# Mutating a minibinder against a Campylobacterales DNA-binding protein

The target is a DNA-binding protein from Campylobacterales, or possibly one domain of it.

Target sequence: MNVNYNSLLPNKILFSLKEIEDLGVIKTDMAKKLIYSGFLEVVKIGNKIHISREELIRYLKENTYPAKNIA

Starting binder: MSNIKLTKKEKELIKELGESEIEAALGYAAYEVRKRRKNGINEISDSEIREYAESMIDEPTDKMVDLVVKIIQRELKQ

Modelled complex:
């Protein structure tokens, strides 16, 4: 049975960088680096940066690599 | 992101004011400025750069944001 990130993340449309870190998904400093490196799309509300739930799930799925010797 | 050249005094000031946050602000501002320059926009206002910097700093001070604006405007002229 595959992990379903939709079931693991809160039902919110947007997450602040603090909320993402508090969930244990990505630390804020790393999230900022991913943003200015072009690897995470953002939604700005005023000058405040958020990541959409769908973008967060996309990032996690695309960066999940199969382990060697998968049972 | 292109390498931003910092003076010795700027490196010291960045460490004093908040190295992690200012580096993120510089990185993001440079990223946004580069996208606009690819689209033919070569002059970018101080207020626009200020907004980029403030997006990356939780509790921005004028000193932090003014430093970012100064460095990015200098990079635009090169």
């Amino acid at each position: 049975m595959n992990v379903n990130y939709n079931s693991l993340l809160p039902n919110k449309i947007l997450f602040s960088l603090k909320e993402i870190e508090d969930l244990g998904v990505i630390k804020t400093d790393m999230a900022k680096k991913l943003i200015y490196s072009g690897f995470l799309e953002v939604v700005k509300i005023g000058n405040k940066i958020h990541i959409s739930r769908e973008e967060l799930i996309r990032y996690l799925k695309e960066n999940t690599y199969p382990a060697k010797n998968i049972a | 992101m292109s390498n931003i050249k910092l003076t010795k005094k700027e490196k010291e000031l960045i460490k004093e004011l908040g190295e992690s946050e200012i580096e993120a602000a510089l990185g993001y501002a440079a990223y946004e400025v580069r996208k606009r320059r690819k689209n033919g926009i070569n002059e970018i206002s101080d207020s626009e750069i200020r907004e980029y910097a403030e997006s990356m700093i939780d509790e921005p001070t004028d000193k932090m944001v003014d430093l970012v604006v100064k460095i990015i405007q200098r990079e635009l002229k090169q």

The target's site spans helical residues D29, K32, I35 and Y36, strand residues K44 and I49, and loop residues G38, V42 and N47. The binder meets it with helices 2 and 3.

All structures and binding effects here are computed, not measured. Each mutant is compared with its parent sequence, the best design so far. Residues belong to the binder unless marked as the target's.

## G27F, E51Q

G27 in helix 2 grazes target Y36, and E51 in helix 3 grazes target N47. Is this mutant a worse binder than the parent sequence?

Prediction: Yes, it is expected to bind far worse, and no reliable complex emerges. Phenylalanine may crowd target Y36, though E51Q could contribute.

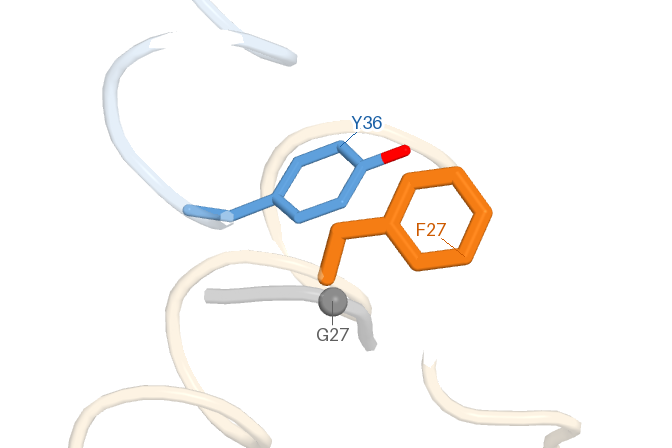
G27F beside target Y36, with the old side chain gray, the new orange and target residues blue. The close-ups each come from a single predicted structure, whose polar contacts are dashed; the text counts only contacts that most of the models share.

## Y31M, E51K, Y52I, M56P

Y31 rests on target Y36 and G38, while E51 and Y52 skim target N47 and K44, respectively. M56 nestles against target K32, I35 and I49, its backbone hydrogen-bonding to that lysine. Do these mutations disrupt association?

Prediction: Yes, modelled association is severely disrupted, leaving no dependable placement. Proline may distort helix 3 while removing methionine's hydrophobic reach.

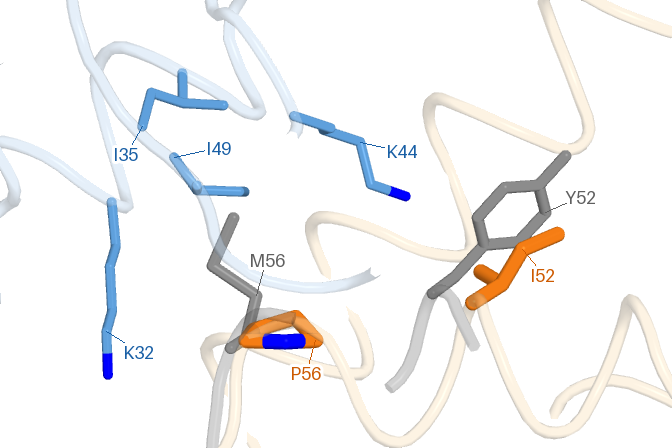
M56P and Y52I overlaid on the parent's pose, with target K32, I35, K44 and I49.

## K5E, V33I, D58P

K5 and V33 lack lasting target contacts; loop residue D58 brushes target K48. Do these mutations make the binder less effective?

Prediction: Yes, computed binding is far less effective, with no clear pose. The contacts explain little, though proline might strain the loop.

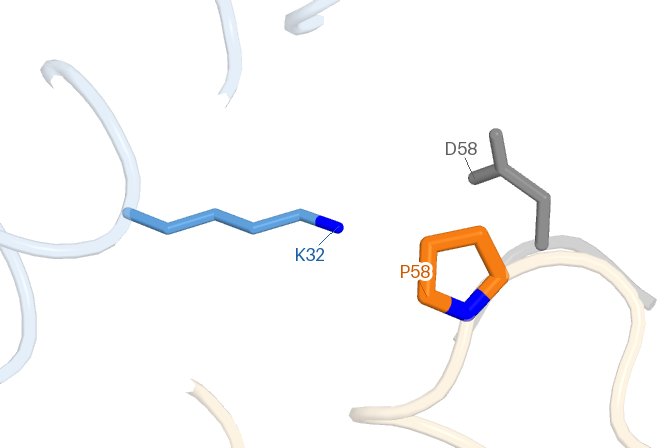
D58P overlaid on the parent's pose, near target K32.

## E21N, Y31L, E32Q, E51D

In helix 2, E21 and E32 have no stable target partner, and Y31 lies against target Y36 and G38. E51 grazes target N47. Does this mutant bind worse?

Prediction: No, it is predicted to bind better and becomes the parent sequence. N21 brushes target K32, D51 skims target K44 and N47, and Q32 stays unengaged. L31 keeps only target Y36, which now packs with A24 instead of Y28. Leucine may let that ring settle differently, but no mutation is isolated.

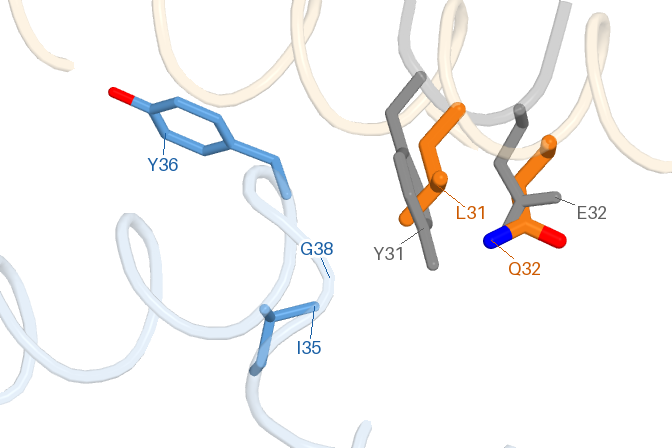
Y31L and E32Q with target I35, Y36 and G38.

## G27V, S55Q, D58Y

G27 and D58 lightly contact target Y36 and K32, respectively. S55 in helix 3 hydrogen-bonds to target K44 and the target N47 backbone, and rests against target I49. Do these mutations disrupt association?

Prediction: Yes, predicted association suffers greatly, and no credible complex forms. Glutamine may be too long to reproduce serine's bonds, and valine too bulky to replace glycine.

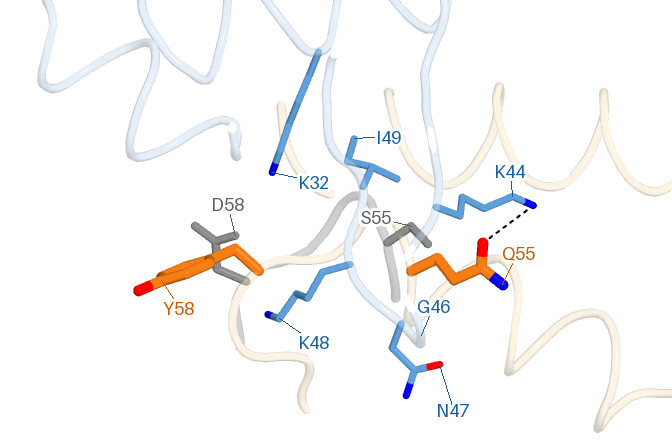
S55Q and D58Y with target K32, K44, N47 and I49.

## I22V, K38E, M64Q

I22 and K38 in helix 2 and M64 in helix 4 make no persistent target contact. Is the mutant less effective at binding?

Prediction: No, it is modelled as more effective and becomes the parent sequence. The new residues also stay off the target, so their contacts do not explain the gain.

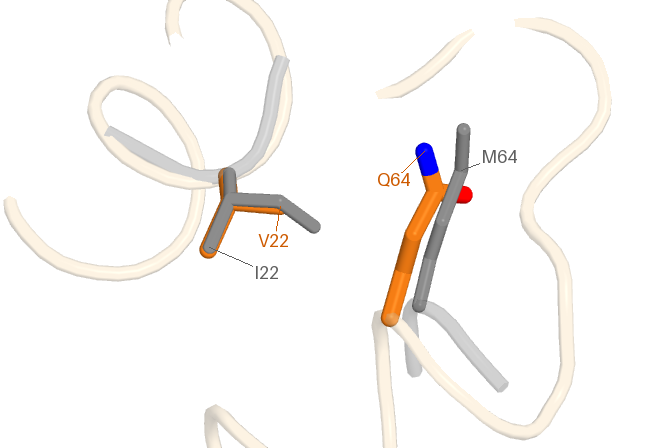
I22V and M64Q, with no target residue close enough to draw.

## G27A, Y28H, D51E

G27 skims target Y36, Y28 leans on target I35 and I49, and D51 now forms a salt bridge with target K44. Is this mutant a worse binder?

Prediction: Yes, computed binding is far worse, with the pose unresolved. Histidine offers less hydrophobic surface than tyrosine, which may matter, as may the added bulk at 27 and 51.

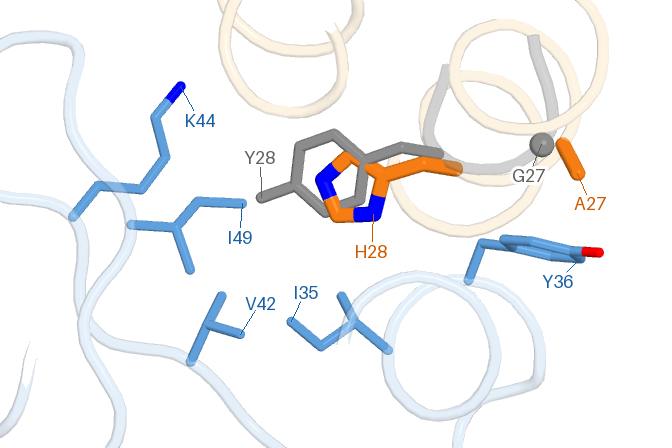
Y28H and G27A with target I35, Y36, V42, K44 and I49.

## A24E, Y28Q, S55E

A24 in helix 2 sits against target K32 and Y36, and Y28 against target I35 and I49. S55 bonds to target K44 and N47. Do these mutations disrupt association?

Prediction: Yes, severe disruption is expected, and the binder finds no convincing position. Burying charged or polar groups against hydrophobic side chains is probably costly.

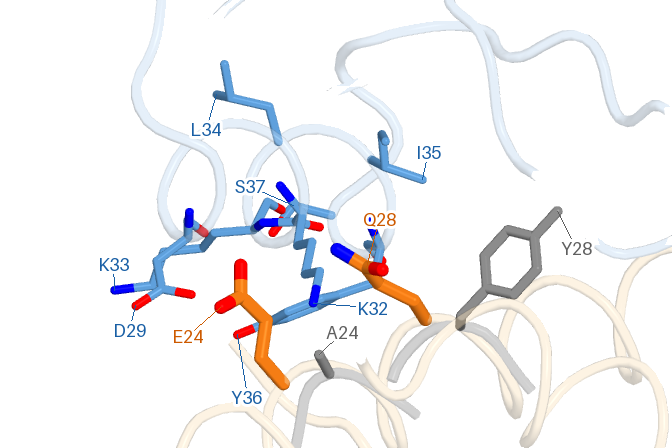
Y28Q and A24E overlaid on the parent's pose, with target K32, I35 and Y36.

## I14V, V33A, Q73K

I14, V33 and Q73, in helices 1, 2 and 4, have no regular target partners. Do these mutations render the binder less effective?

Prediction: No, predicted binding improves, and all three are carried forward. None engages the target, but N21 gains a hydrogen bond to target K32, perhaps because the helices repack.

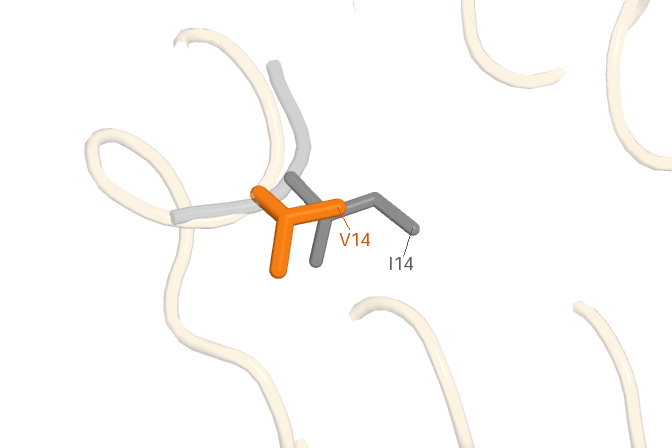
I14V, with the old binder overlaid on the new pose and no target residue nearby.

## A24L, Y28I, S55F, E59D

A24 meets target K32 and Y36, Y28 meets target I35, and S55 bonds to target K44 and N47. Loop residue E59 is unengaged. Does this mutant bind worse?

Prediction: Yes, it is modelled to bind far worse, without a trustworthy pose. Phenylalanine cannot supply serine's hydrogen bonds, and both it and leucine may overfill the interface.

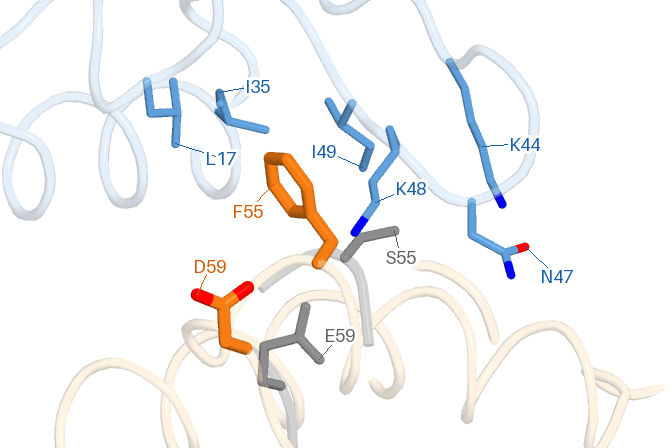
S55F and E59D with target I35, K44, N47 and I49.

## L13V, L26I

Neither L13 in helix 1 nor L26 in helix 2 consistently touches the target. Do these mutations disrupt association?

Prediction: No, computed association is promoted, making this the parent sequence. Both positions remain outside the interface, while M56 regains a lapsed contact with target I35. Altered internal packing may be responsible.

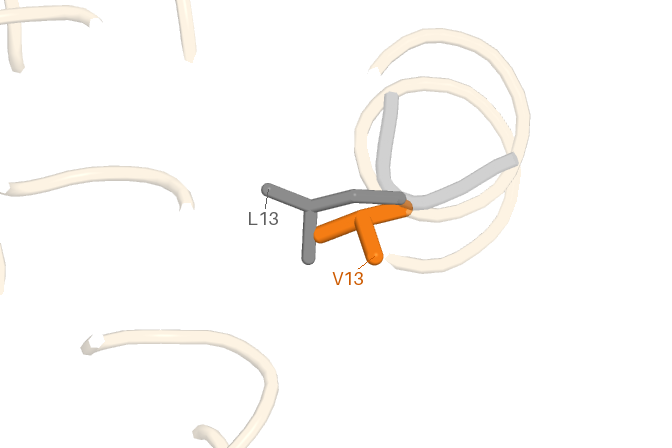
L13V, with no target residue within drawing range.

## S20P, E54V, S55M

S20 in helix 2 hydrogen-bonds to target D29, E54 in helix 3 to target N47, and S55 to target K44 and N47. Is the mutant less effective?

Prediction: Yes, it is expected to be far less effective. P20 only grazes target D29, V54 rests on target N47, and M55 lies against target K44 and I49. Y28 gains target Y36 and D58 forms a salt bridge with target K32, but M56 loses target I35. The new contacts apparently cannot replace the lost hydrogen bonds.

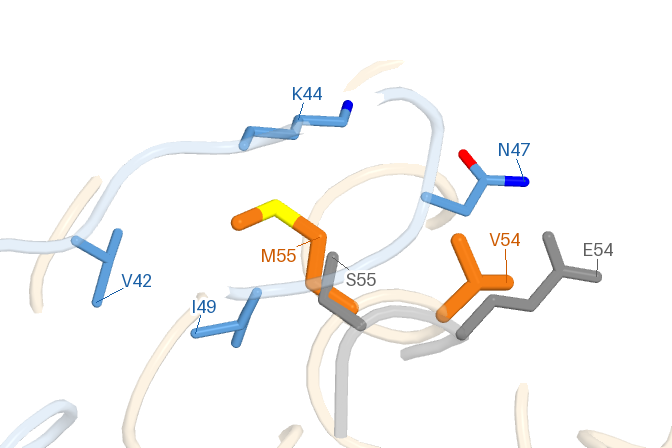
S55M and E54V with target V42, K44, N47 and I49.

## E23L, G27E, E54L, M56D

E23 and G27 brush target Y36, E54 bonds to target N47, and M56 fits against target K32, I35 and I49. Is this mutant a worse binder?

Prediction: Yes, predicted binding is far worse, with no settled arrangement. Aspartate probably suits methionine's hydrophobic neighbours poorly, although any of these mutations could contribute.

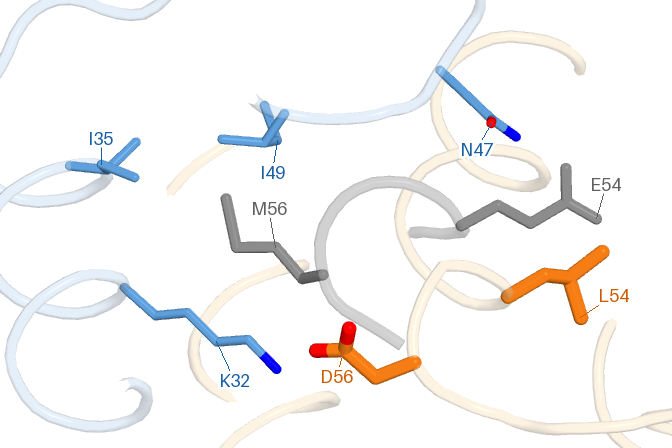
M56D and E54L overlaid on the parent's pose, with target K32, I35, N47 and I49.

## A24L, Y28W

A24 abuts target K32 and Y36, and Y28 abuts target I35. Do these mutations disrupt association?

Prediction: Yes, modelled association is badly disrupted, and placement is uncertain. Both replacements are hydrophobic but larger, suggesting that space here is limited.

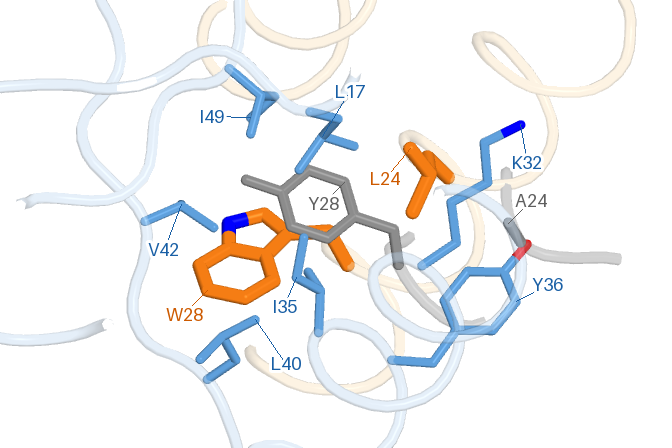
Y28W and A24L with target K32, I35, Y36 and I49.

## A24F, S55H

A24 touches target K32 and Y36, while S55 bonds to target K44 and N47 beside target I49. Do these mutations make the binder less effective?

Prediction: Yes, far less effective binding is predicted, with no reliable complex. Rings in place of small side chains may hold the surfaces apart.

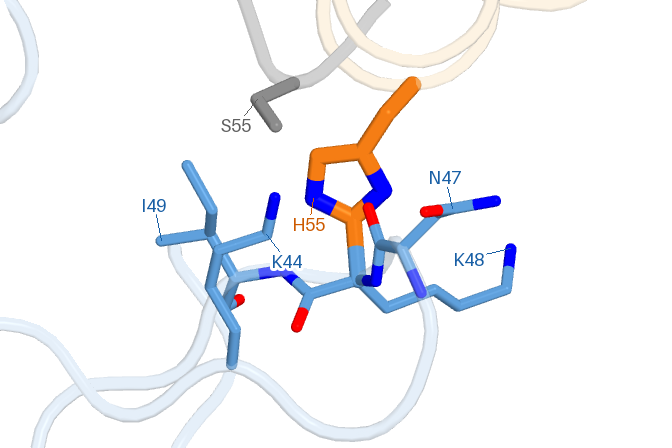
S55H with target K44, N47, K48 and I49.

## G27A, N42D, S55D, E59D

G27 skims target Y36, and S55 bonds to target K44 and N47. Loop residues N42 and E59 lack lasting contacts. Does this mutant bind worse?

Prediction: Yes, it is computed to bind far worse and has no clear pose. Aspartate could attract target K44 but cannot donate a hydrogen bond as serine does. That loss, or crowding by A27, may be the cause.

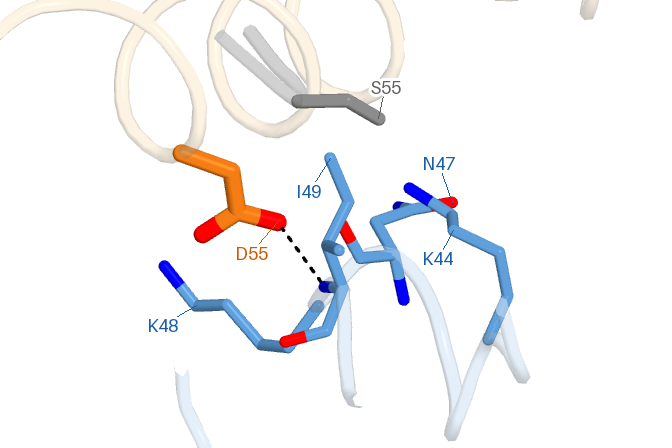
S55D with target K44, N47, K48 and I49.

## V13L, L31Y, D51E, K73Q

These mutations restore starting residues. L31 rests on target Y36, D51 now only brushes target N47, and V13 and K73 are unengaged. Is association disrupted?

Prediction: Yes, predicted association weakens, so the parent sequence stays. Y31 reaches target Y36 and G38, E51 grazes target K44, G46 and N47, and L13 and Q73 stay clear. Y28 adds target Y36 and I49, while M56 loses target I35. That loss may outweigh the additions, though the cause is not isolated.

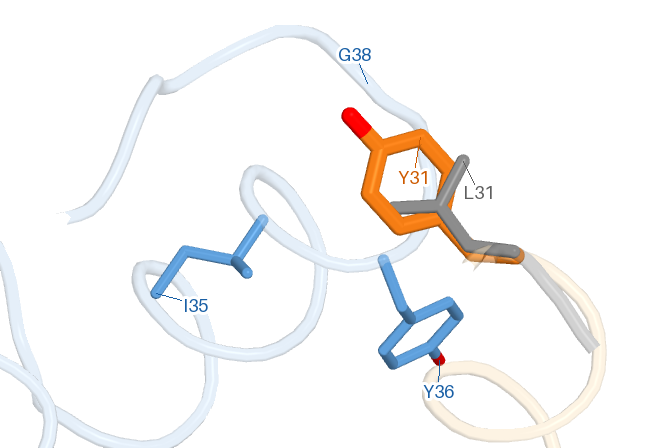
L31Y with target I35, Y36 and G38.

## What this target wants from a binder

The best design is the parent sequence established by L13V and L26I. It also carries I14V, E21N, I22V, Y31L, E32Q, V33A, K38E, E51D, M64Q and Q73K. It has a confidently modelled interface and is predicted to bind far better than the starting binder.

Final binder: MSNIKLTKKEKEVVKELGESNVEAAIGYAALQARKRRENGINEISDSEIRDYAESMIDEPTDKQVDLVVKIIKRELKQ

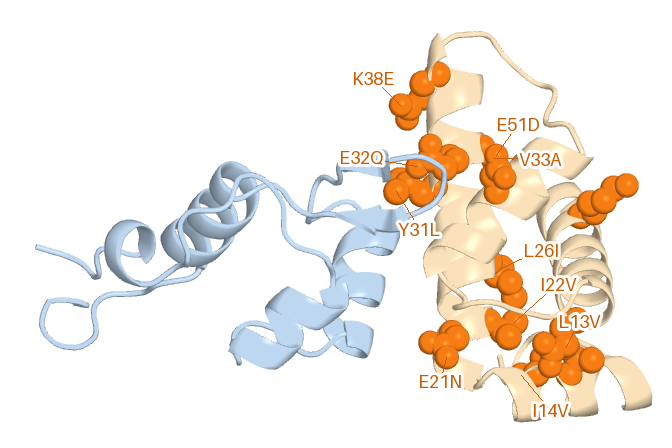
The final complex, with the target pale blue, the binder pale orange and side chains that differ from the start as orange spheres.

The predictions favor a snug hydrophobic centre: small A24 against target K32 and Y36, aromatic Y28 on target I35, aliphatic L31 on target Y36, and flexible M56 against target K32, I35 and I49. Around it they favor polar side chains that hydrogen-bond: S20 to target D29, N21 to target K32, E54 to target N47, and compact S55 to target K44 and the target N47 backbone.

Because the mutations come in groups, single-position preferences are inferences. The predictions disfavor enlarging A24, G27 or S55, replacing Y28 or M56, and trading hydrogen bonds for hydrophobic bulk. They favor preserving that interface while adjusting the helices behind it.